Substitutions in a minibinder designed against a VapC family toxin

The target was a type II toxin-antitoxin system VapC family toxin from Planctomycetia.

Target sequence: MPRNRRFGLDTSVVLRLLTGEPEPQAERAAQFLVEALDSGDWLIVSDLVICEAYFALHTHYEVPKREAIDILAQMLTEGPVQAVDGSPVLNVLKASAKGSQKPGFVDRLIQAQYEALKAETVSFEKASRRLPRTQVL

Starting binder sequence: SVEHMEQVVRILRRLVGKLEKKVEKLRRQVRGGKSEKAGLYRYYRQLLSFQRGILRIAEEVLERKRRAQ

Structure prediction before any mutation:
Amino acid sequence: MPRNRRFGLDTSVVLRLLTGEPEPQAERAAQFLVEALDSGDWLIVSDLVICEAYFALHTHYEVPKREAIDILAQMLTEGPVQAVDGSPVLNVLKASAKGSQKPGFVDRLIQAQYEALKAETVSFEKASRRLPRTQVL
Amino acid sequence: SVEHMEQVVRILRRLVGKLEKKVEKLRRQVRGGKSEKAGLYRYYRQLLSFQRGILRIAEEVLERKRRAQ
Repeated sequence: MPRNRRFGLDTSVVLRLLTGEPEPQAERAAQFLVEALDSGDWLIVSDLVICEAYFALHTHYEVPKREAIDILAQMLTEGPVQAVDGSPVLNVLKASAKGSQKPGFVDRLIQAQYEALKAETVSFEKASRRLPRTQVL
Repeated sequence: SVEHMEQVVRILRRLVGKLEKKVEKLRRQVRGGKSEKAGLYRYYRQLLSFQRGILRIAEEVLERKRRAQ
């Protein structure tokens, strides 16, 4: 059965939990996390938050792209937070961790979301030719 | 419940253990001359320190629940 509450974590909270900085905000995020888990609440992150965290880890925290992908995949598989039900994001993270970064994680996620809608993806990105059901202009 | 928090603590202990192994590997690589990994080493070291703090909080919650049982 569902617990009492469902919380969506935005990017600012997720980044505190993934970096531990700045320390006062990170400590508040950690306390919230433990209290929510103690209460049996659901902690959810959207695809947008995962994409923003990916870019922030890479651009602001200088984490290599593949490591950022691994961190986010681990958060969703072994951590206390969950992806939105039905999202392809975890499968895309796992595939991106193993593969070339051309096409990159976000391009792969875009295609996977359109594929779930039975739509073909149209792109200017030449590397996206490697993706299923994708037309490059 | 106690059982639920025991599972949470087990998850956090596993994450900390994986981070400890990652930090040690990066430390050896940096000491072995792979200076391009110094930034990544500092990132994971900070993450490990923070995640150990989360584990400690969770362990304190679990102990409080066990005493109340």

All structures and effects described here were predicted by a structural model and have not been verified by measurement.

The first mutant carried p.Leu40Phe, in the binder's second helix, where leucine had rested against target Glu67. The substitution was predicted to impair binding severely. The model could not place this mutant on the target with confidence, so the ring's contacts were unknown. A rigid aromatic group may have been too bulky for the site. The starting design remained the current lead.

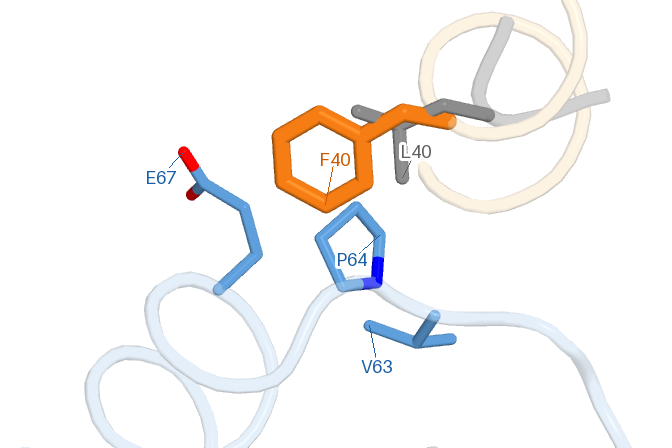
The p.Leu40Phe substitution near target Val63, Pro64 and Glu67, with the old side chain in gray, the new one in orange and target residues in blue. Here and below, any dashes link polar atoms that lie close in one sampled model; the text goes by what most predictions agree on, which may be fewer bonds.

Further along the same helix, p.Leu47Ile replaced a leucine that lay against target Leu18. This mutant was predicted to impair binding and was set aside. No reliable bound arrangement emerged. Isoleucine is as large as leucine but branches closer to the backbone, which may have shortened its reach or made it less comfortable in a helix.

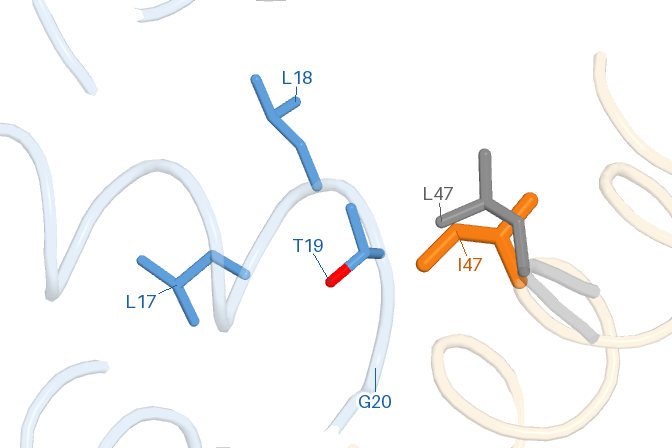
The p.Leu47Ile substitution with target Leu17, Leu18, Thr19 and Gly20.

The substitution p.Tyr43Trp altered a second-helix residue that hydrogen-bonded to the backbone of target Leu18 and touched target Thr19, Val63 and Ile71. The change was predicted to impair binding, and tyrosine stayed. The mutant's position on the target was uncertain. Tryptophan lacks the tyrosine hydroxyl and has a broader ring system, so it probably could not supply the same bond and the same fit together.

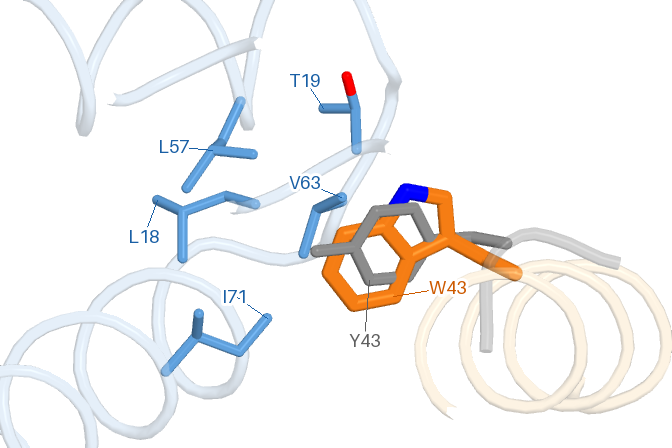
The p.Tyr43Trp substitution among target Leu18, Thr19, Leu57, Val63 and Ile71.

With p.Leu47Arg, the binder leucine adjoining target Leu18 gave way to a long, positively charged residue. The mutant was predicted to improve binding greatly and became the current lead. Arginine kept the contact with Leu18, and binder Gln46 now met target Glu21. Unlike isoleucine, arginine has an unbranched stem that suits a helix, and it may have covered Leu18 while leaving its charged tip exposed to water. No salt bridge appeared for it, however, and the contacts did not fully explain so large a gain.

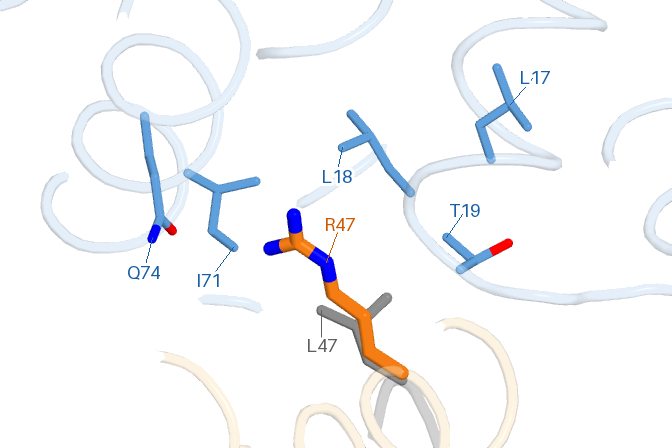
The p.Leu47Arg substitution with target Leu17, Leu18, Thr19, Ile71 and Gln74.

In the Arg47 background, binder Leu40 touched target Val63, Pro64 and Glu67, and p.Leu40Lys put a positive charge in its place. A large impairment of binding was predicted. The model found no convincing way to dock this mutant. Although lysine might in principle pair with Glu67, the valine and proline formed a nonpolar patch that a compact, branched hydrocarbon presumably covered better.

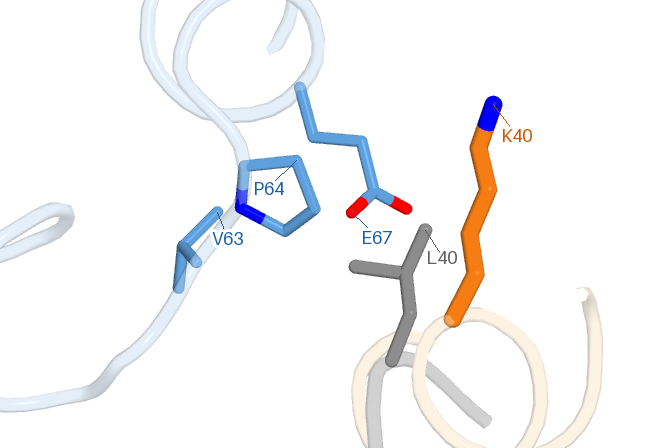
The p.Leu40Lys substitution near target Val63, Pro64 and Glu67.

Another mutant, p.Leu40Pro, replaced the same binder leucine at the patch formed by target Val63, Pro64 and Glu67. It was predicted to impair binding heavily, and its bound arrangement was unresolved. Proline is nonpolar, but it has little reach and cannot donate a backbone hydrogen bond. It may have both uncovered the patch and distorted the helix.

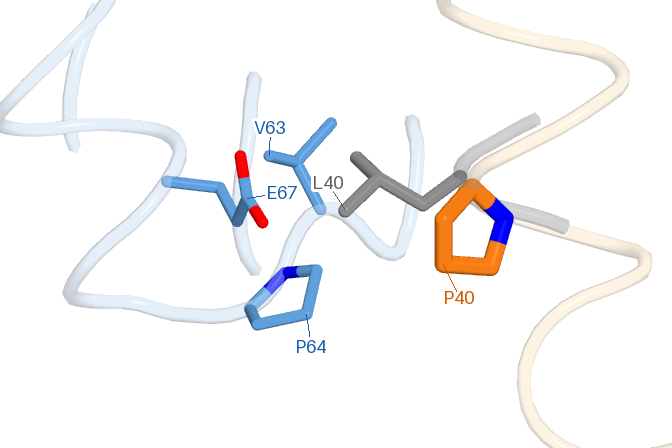
The p.Leu40Pro substitution beside target Val63, Pro64 and Glu67.

The substitution p.Leu40Phe was then made in the current lead, with Arg47 present and Leu40 lying against target Val63, Pro64 and Glu67. As before, it was predicted to impair binding severely. This time the complex could be modelled, and the ring touched only Pro64. Taken together, the variants at position 40 suggested that the site required the size and shape of leucine as well as its nonpolar character.

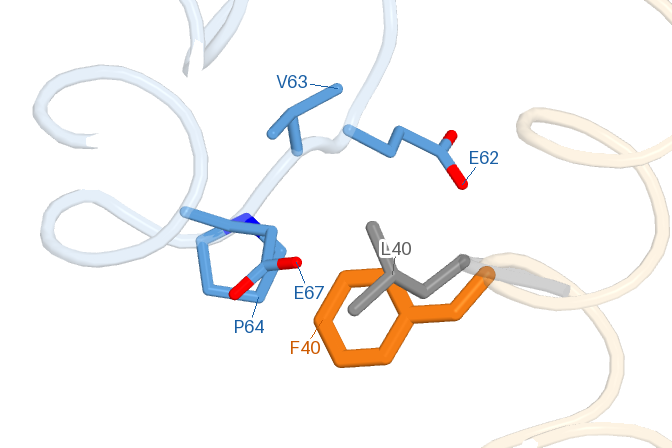
The p.Leu40Phe substitution with target Glu62, Val63, Pro64 and Glu67.

Near the start of the binder's first helix, p.His4Tyr exchanged a histidine that hydrogen-bonded to the backbone of target Leu37. Predicted binding was essentially unchanged, and histidine was retained. Tyrosine only grazed Leu37 and did not reproduce the bond. That bond probably contributed little, as is common near a helix end where water competes for polar groups.

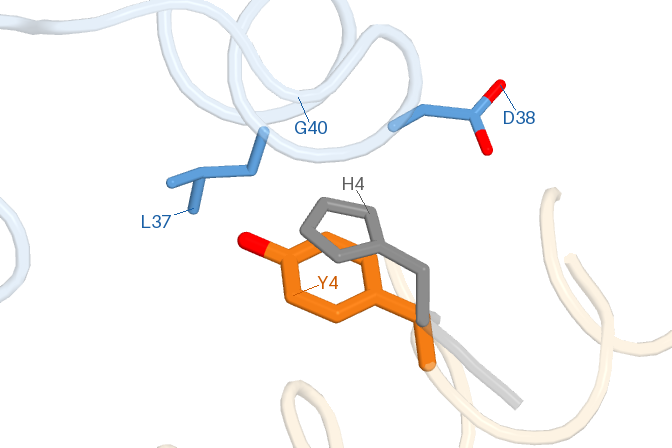
The p.His4Tyr substitution near target Leu37, Asp38 and Gly40.

The mutant p.Ala58Ser added a hydroxyl to a small second-helix residue that sat against target Val34. This modest chemical change was predicted to impair binding greatly. Serine made scarcely any contact with the valine. A hydroxyl facing a hydrocarbon gives up water without gaining a partner, and serine also favors helices less than alanine does; either effect could have contributed.

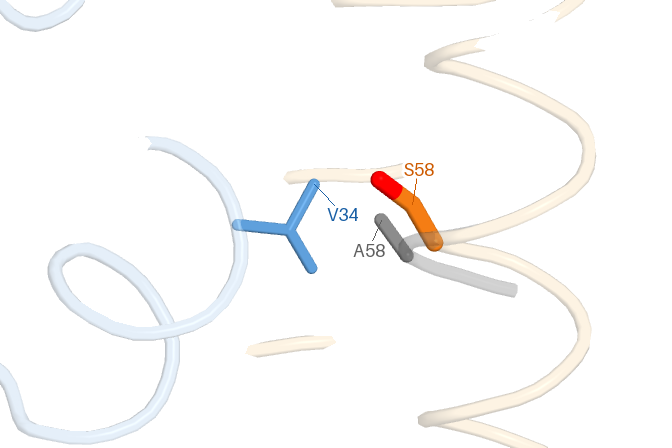
The p.Ala58Ser substitution opposite target Val34.

Binder Gln51, changed by p.Gln51Trp, had hydrogen-bonded to the backbone of target Leu17 in the starting design but made no persistent target contact in the current lead. The mutant was predicted to impair binding sharply. It could not be positioned dependably, and lost contacts offered no explanation. The large indole may have crowded the interface or disturbed the fit between the binder's own helices.

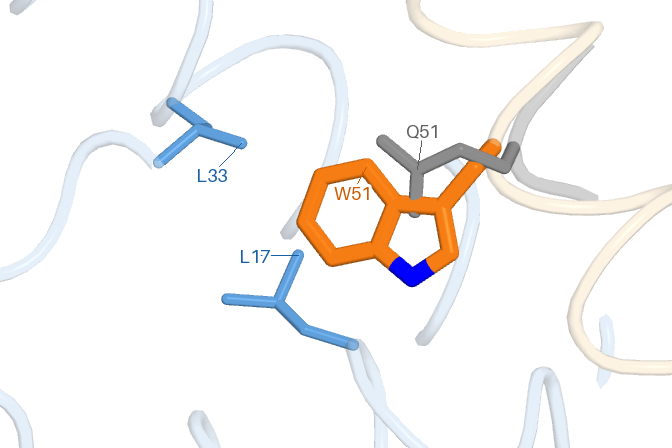
The p.Gln51Trp substitution with target Leu17 and Leu33.

The neighboring substitution p.Phe50Trp enlarged a binder ring that touched target Leu17, Gly20, Ala26 and Ala30. Binding was predicted to be far weaker. Tryptophan kept the glycine and alanine contacts but lost Leu17, and binder Gln46 parted from target Glu21. Such small target residues leave the backbone close to the surface, and the wider ring probably could not settle there without displacing its neighbors.

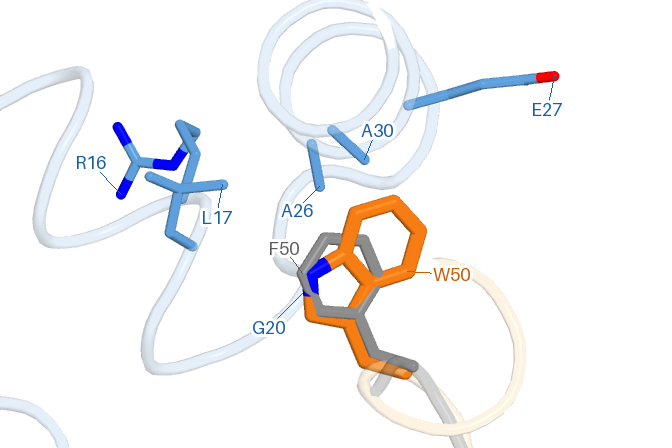
The p.Phe50Trp substitution among target Arg16, Leu17, Gly20, Ala26, Glu27 and Ala30.

In the first helix, p.Met5Arg replaced a methionine that leaned on target Asp38. The substitution was predicted to impair binding profoundly. The model gave no trustworthy complex, so there was no evidence of a salt bridge to the aspartate. The reason remained unclear, although binder Lys65 had already paired with Asp38 in the starting design, and another positive charge nearby may have been unwelcome.

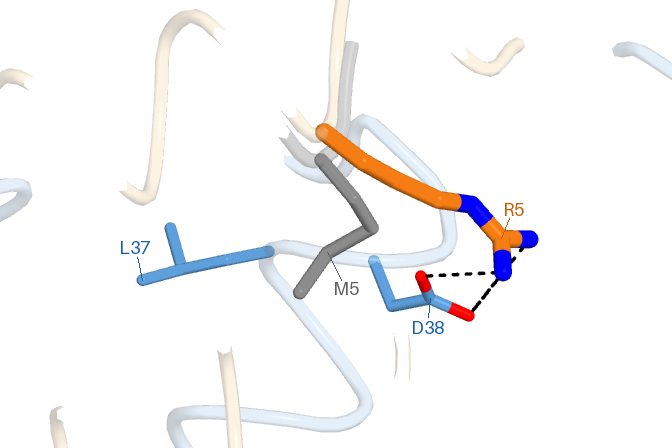
The p.Met5Arg substitution near target Leu37 and Asp38.

The mutant p.Phe50Asp put a short, acidic side chain where the binder's ring had met target Leu17, Gly20, Ala26 and Ala30. It was predicted to impair binding greatly. Aspartate touched only Gly20, and a new contact between binder Ile57 and target Ala30 did not compensate. The side chain was probably too short to span the site, and its negative charge would be poorly received by nonpolar groups and backbone carbonyls.

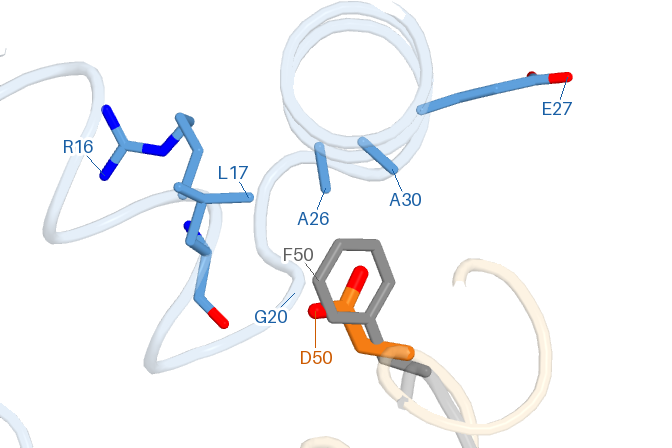
The p.Phe50Asp substitution with target Arg16, Leu17, Gly20, Ala26, Glu27 and Ala30.

One helical turn along, p.Ile54Met changed a binder residue seated against target Ala30 and Leu33. A severe impairment of binding was predicted, and isoleucine was kept. Methionine still reached Ala30 but no longer met Leu33. The branched isoleucine apparently filled the space beside these nonpolar residues in a way that a slender, flexible chain could not.

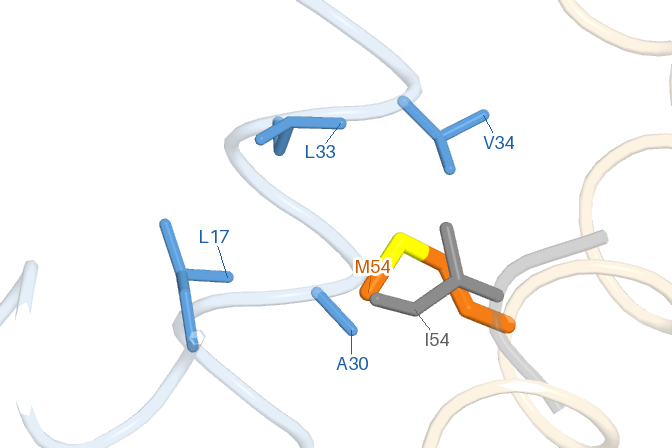
The p.Ile54Met substitution with target Leu17, Ala30, Leu33 and Val34.

The same exchange was made a turn further on as p.Ile57Met, where the binder's isoleucine touched target Gln31 and Val34. This mutant was predicted to improve binding and became the current lead, now carrying Arg47 and Met57. Methionine preserved the earlier contacts and extended to target Ala30. Its length and flexibility seemingly let it lie along the target helix, so a swap that broke up the fit at position 54 broadened it here.

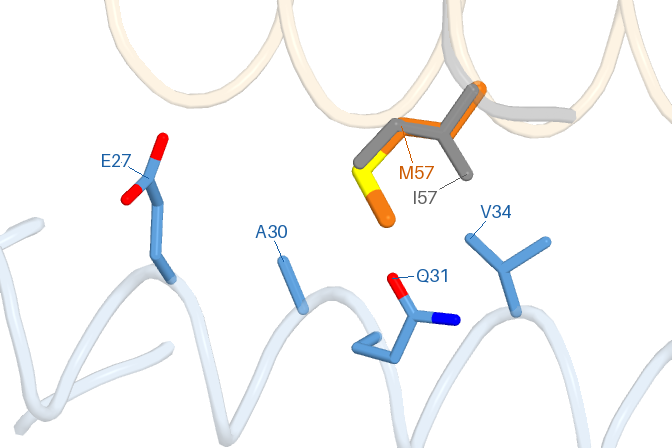
The p.Ile57Met substitution along target Glu27, Ala30, Gln31 and Val34.

Back in the first helix, p.Lys18Arg altered a lysine that lay against target Glu78 and formed a salt bridge with it. No appreciable change in binding was predicted, and lysine stayed. Arginine made the same contact and the same salt bridge, suggesting that either long, positive side chain could serve.

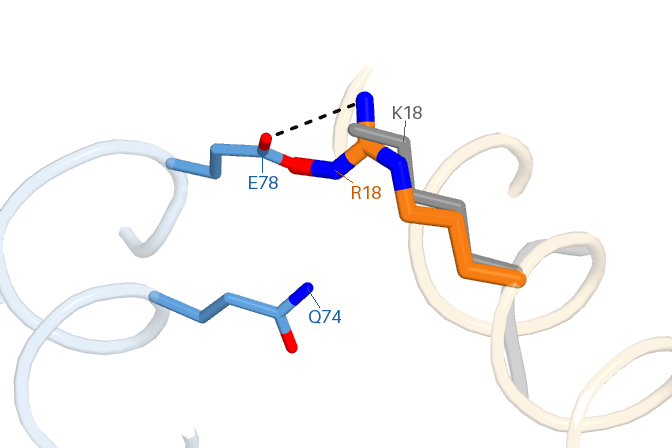
The p.Lys18Arg substitution near target Gln74 and Glu78.

The substitution p.Tyr44His shrank a second-helix ring that hydrogen-bonded to target Glu67 and rested on both Glu67 and Ile71. It was predicted to impair binding and was not adopted. Histidine kept those interactions, but others shifted. Binder Gln46 lost its hydrogen bond to the backbone of target Gly20 and its contact with target Glu21, while binder Arg47 moved from target Leu18 to Ile71. Binder Leu15 gained contacts with target Gln74 and Glu78. The shorter ring may have kept its bond by drawing the binder into a less favorable position.

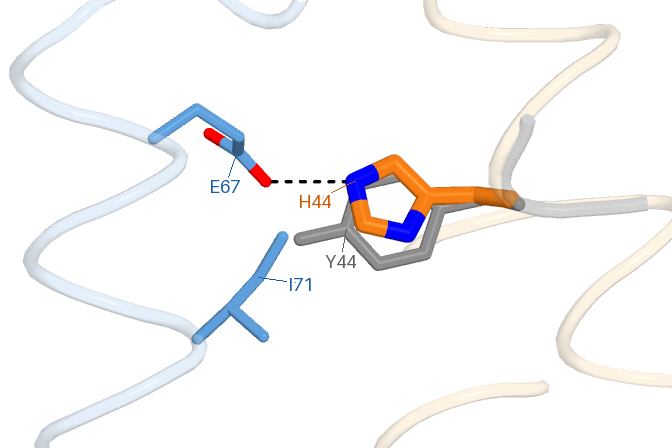
The p.Tyr44His substitution with target Glu67 and Ile71.

The mutant p.Phe50Gln placed a neutral amide where the binder's phenylalanine had touched target Leu17, Gly20, Ala26 and Ala30. It was predicted to improve binding and became the current lead. Glutamine gave up Ala30, kept the other contacts and added a hydrogen bond to the backbone of Ala26. Binder Tyr43 also came to rest on target Leu18, and binder Ala58 again met target Val34. Slimmer than tryptophan, longer than aspartate and able to donate a hydrogen bond, glutamine probably matched both the available space and the exposed backbone.

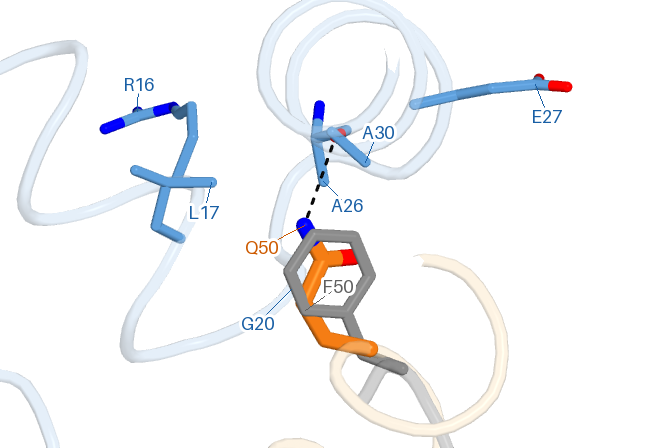
The p.Phe50Gln substitution among target Arg16, Leu17, Gly20, Ala26, Glu27 and Ala30.

The best design overall combined p.Leu47Arg, p.Ile57Met and p.Phe50Gln. Its interface was modelled with confidence, and it was predicted to bind far better than the starting design.

Final binder sequence: SVEHMEQVVRILRRLVGKLEKKVEKLRRQVRGGKSEKAGLYRYYRQRLSQQRGILRMAEEVLERKRRAQ

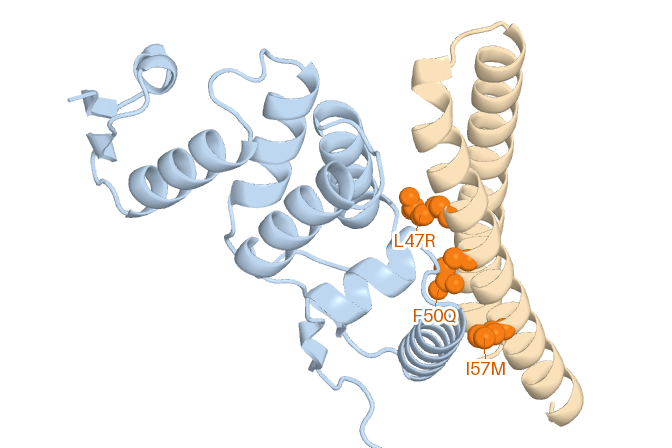
The final complex, with the target in pale blue, the binder in pale orange and the side chains changed by p.Leu47Arg, p.Phe50Gln and p.Ile57Met as orange spheres.

The predictions favored an interface carried mainly by the binder's second helix, with closely fitted nonpolar side chains. These were Leu40 at target Val63 and Pro64, Ile54 at target Ala30 and Leu33, the flexible Met57 along target Ala30, Gln31 and Val34, and the small Ala58 at Val34. Binder Tyr43 and Tyr44 combined ring contacts on target Ile71 with hydrogen bonds to the target's Leu18 backbone and Glu67, respectively. Position 47 did best with the long stem of arginine over target Leu18, and position 50 with a neutral amide reaching the backbone of target Ala26, while binder Gln46 bonded to the backbone of target Gly20.

Around this core, the modelled complex paired binder Lys18, Lys22, Arg42 and Lys65 with target Glu78, Glu67, Glu62 and Asp38, respectively. Of these, only position 18 was varied, and it accepted arginine, just as position 4 accepted tyrosine. The predictions argued against bulkier rings at binder positions 40, 43, 50 and 51, proline at 40, histidine at 44, isoleucine at 47, aspartate at 50, methionine at 54 and a hydroxyl at 58. They also disfavored a positive charge in place of binder Met5 or Leu40, even though each lay beside an acidic target residue.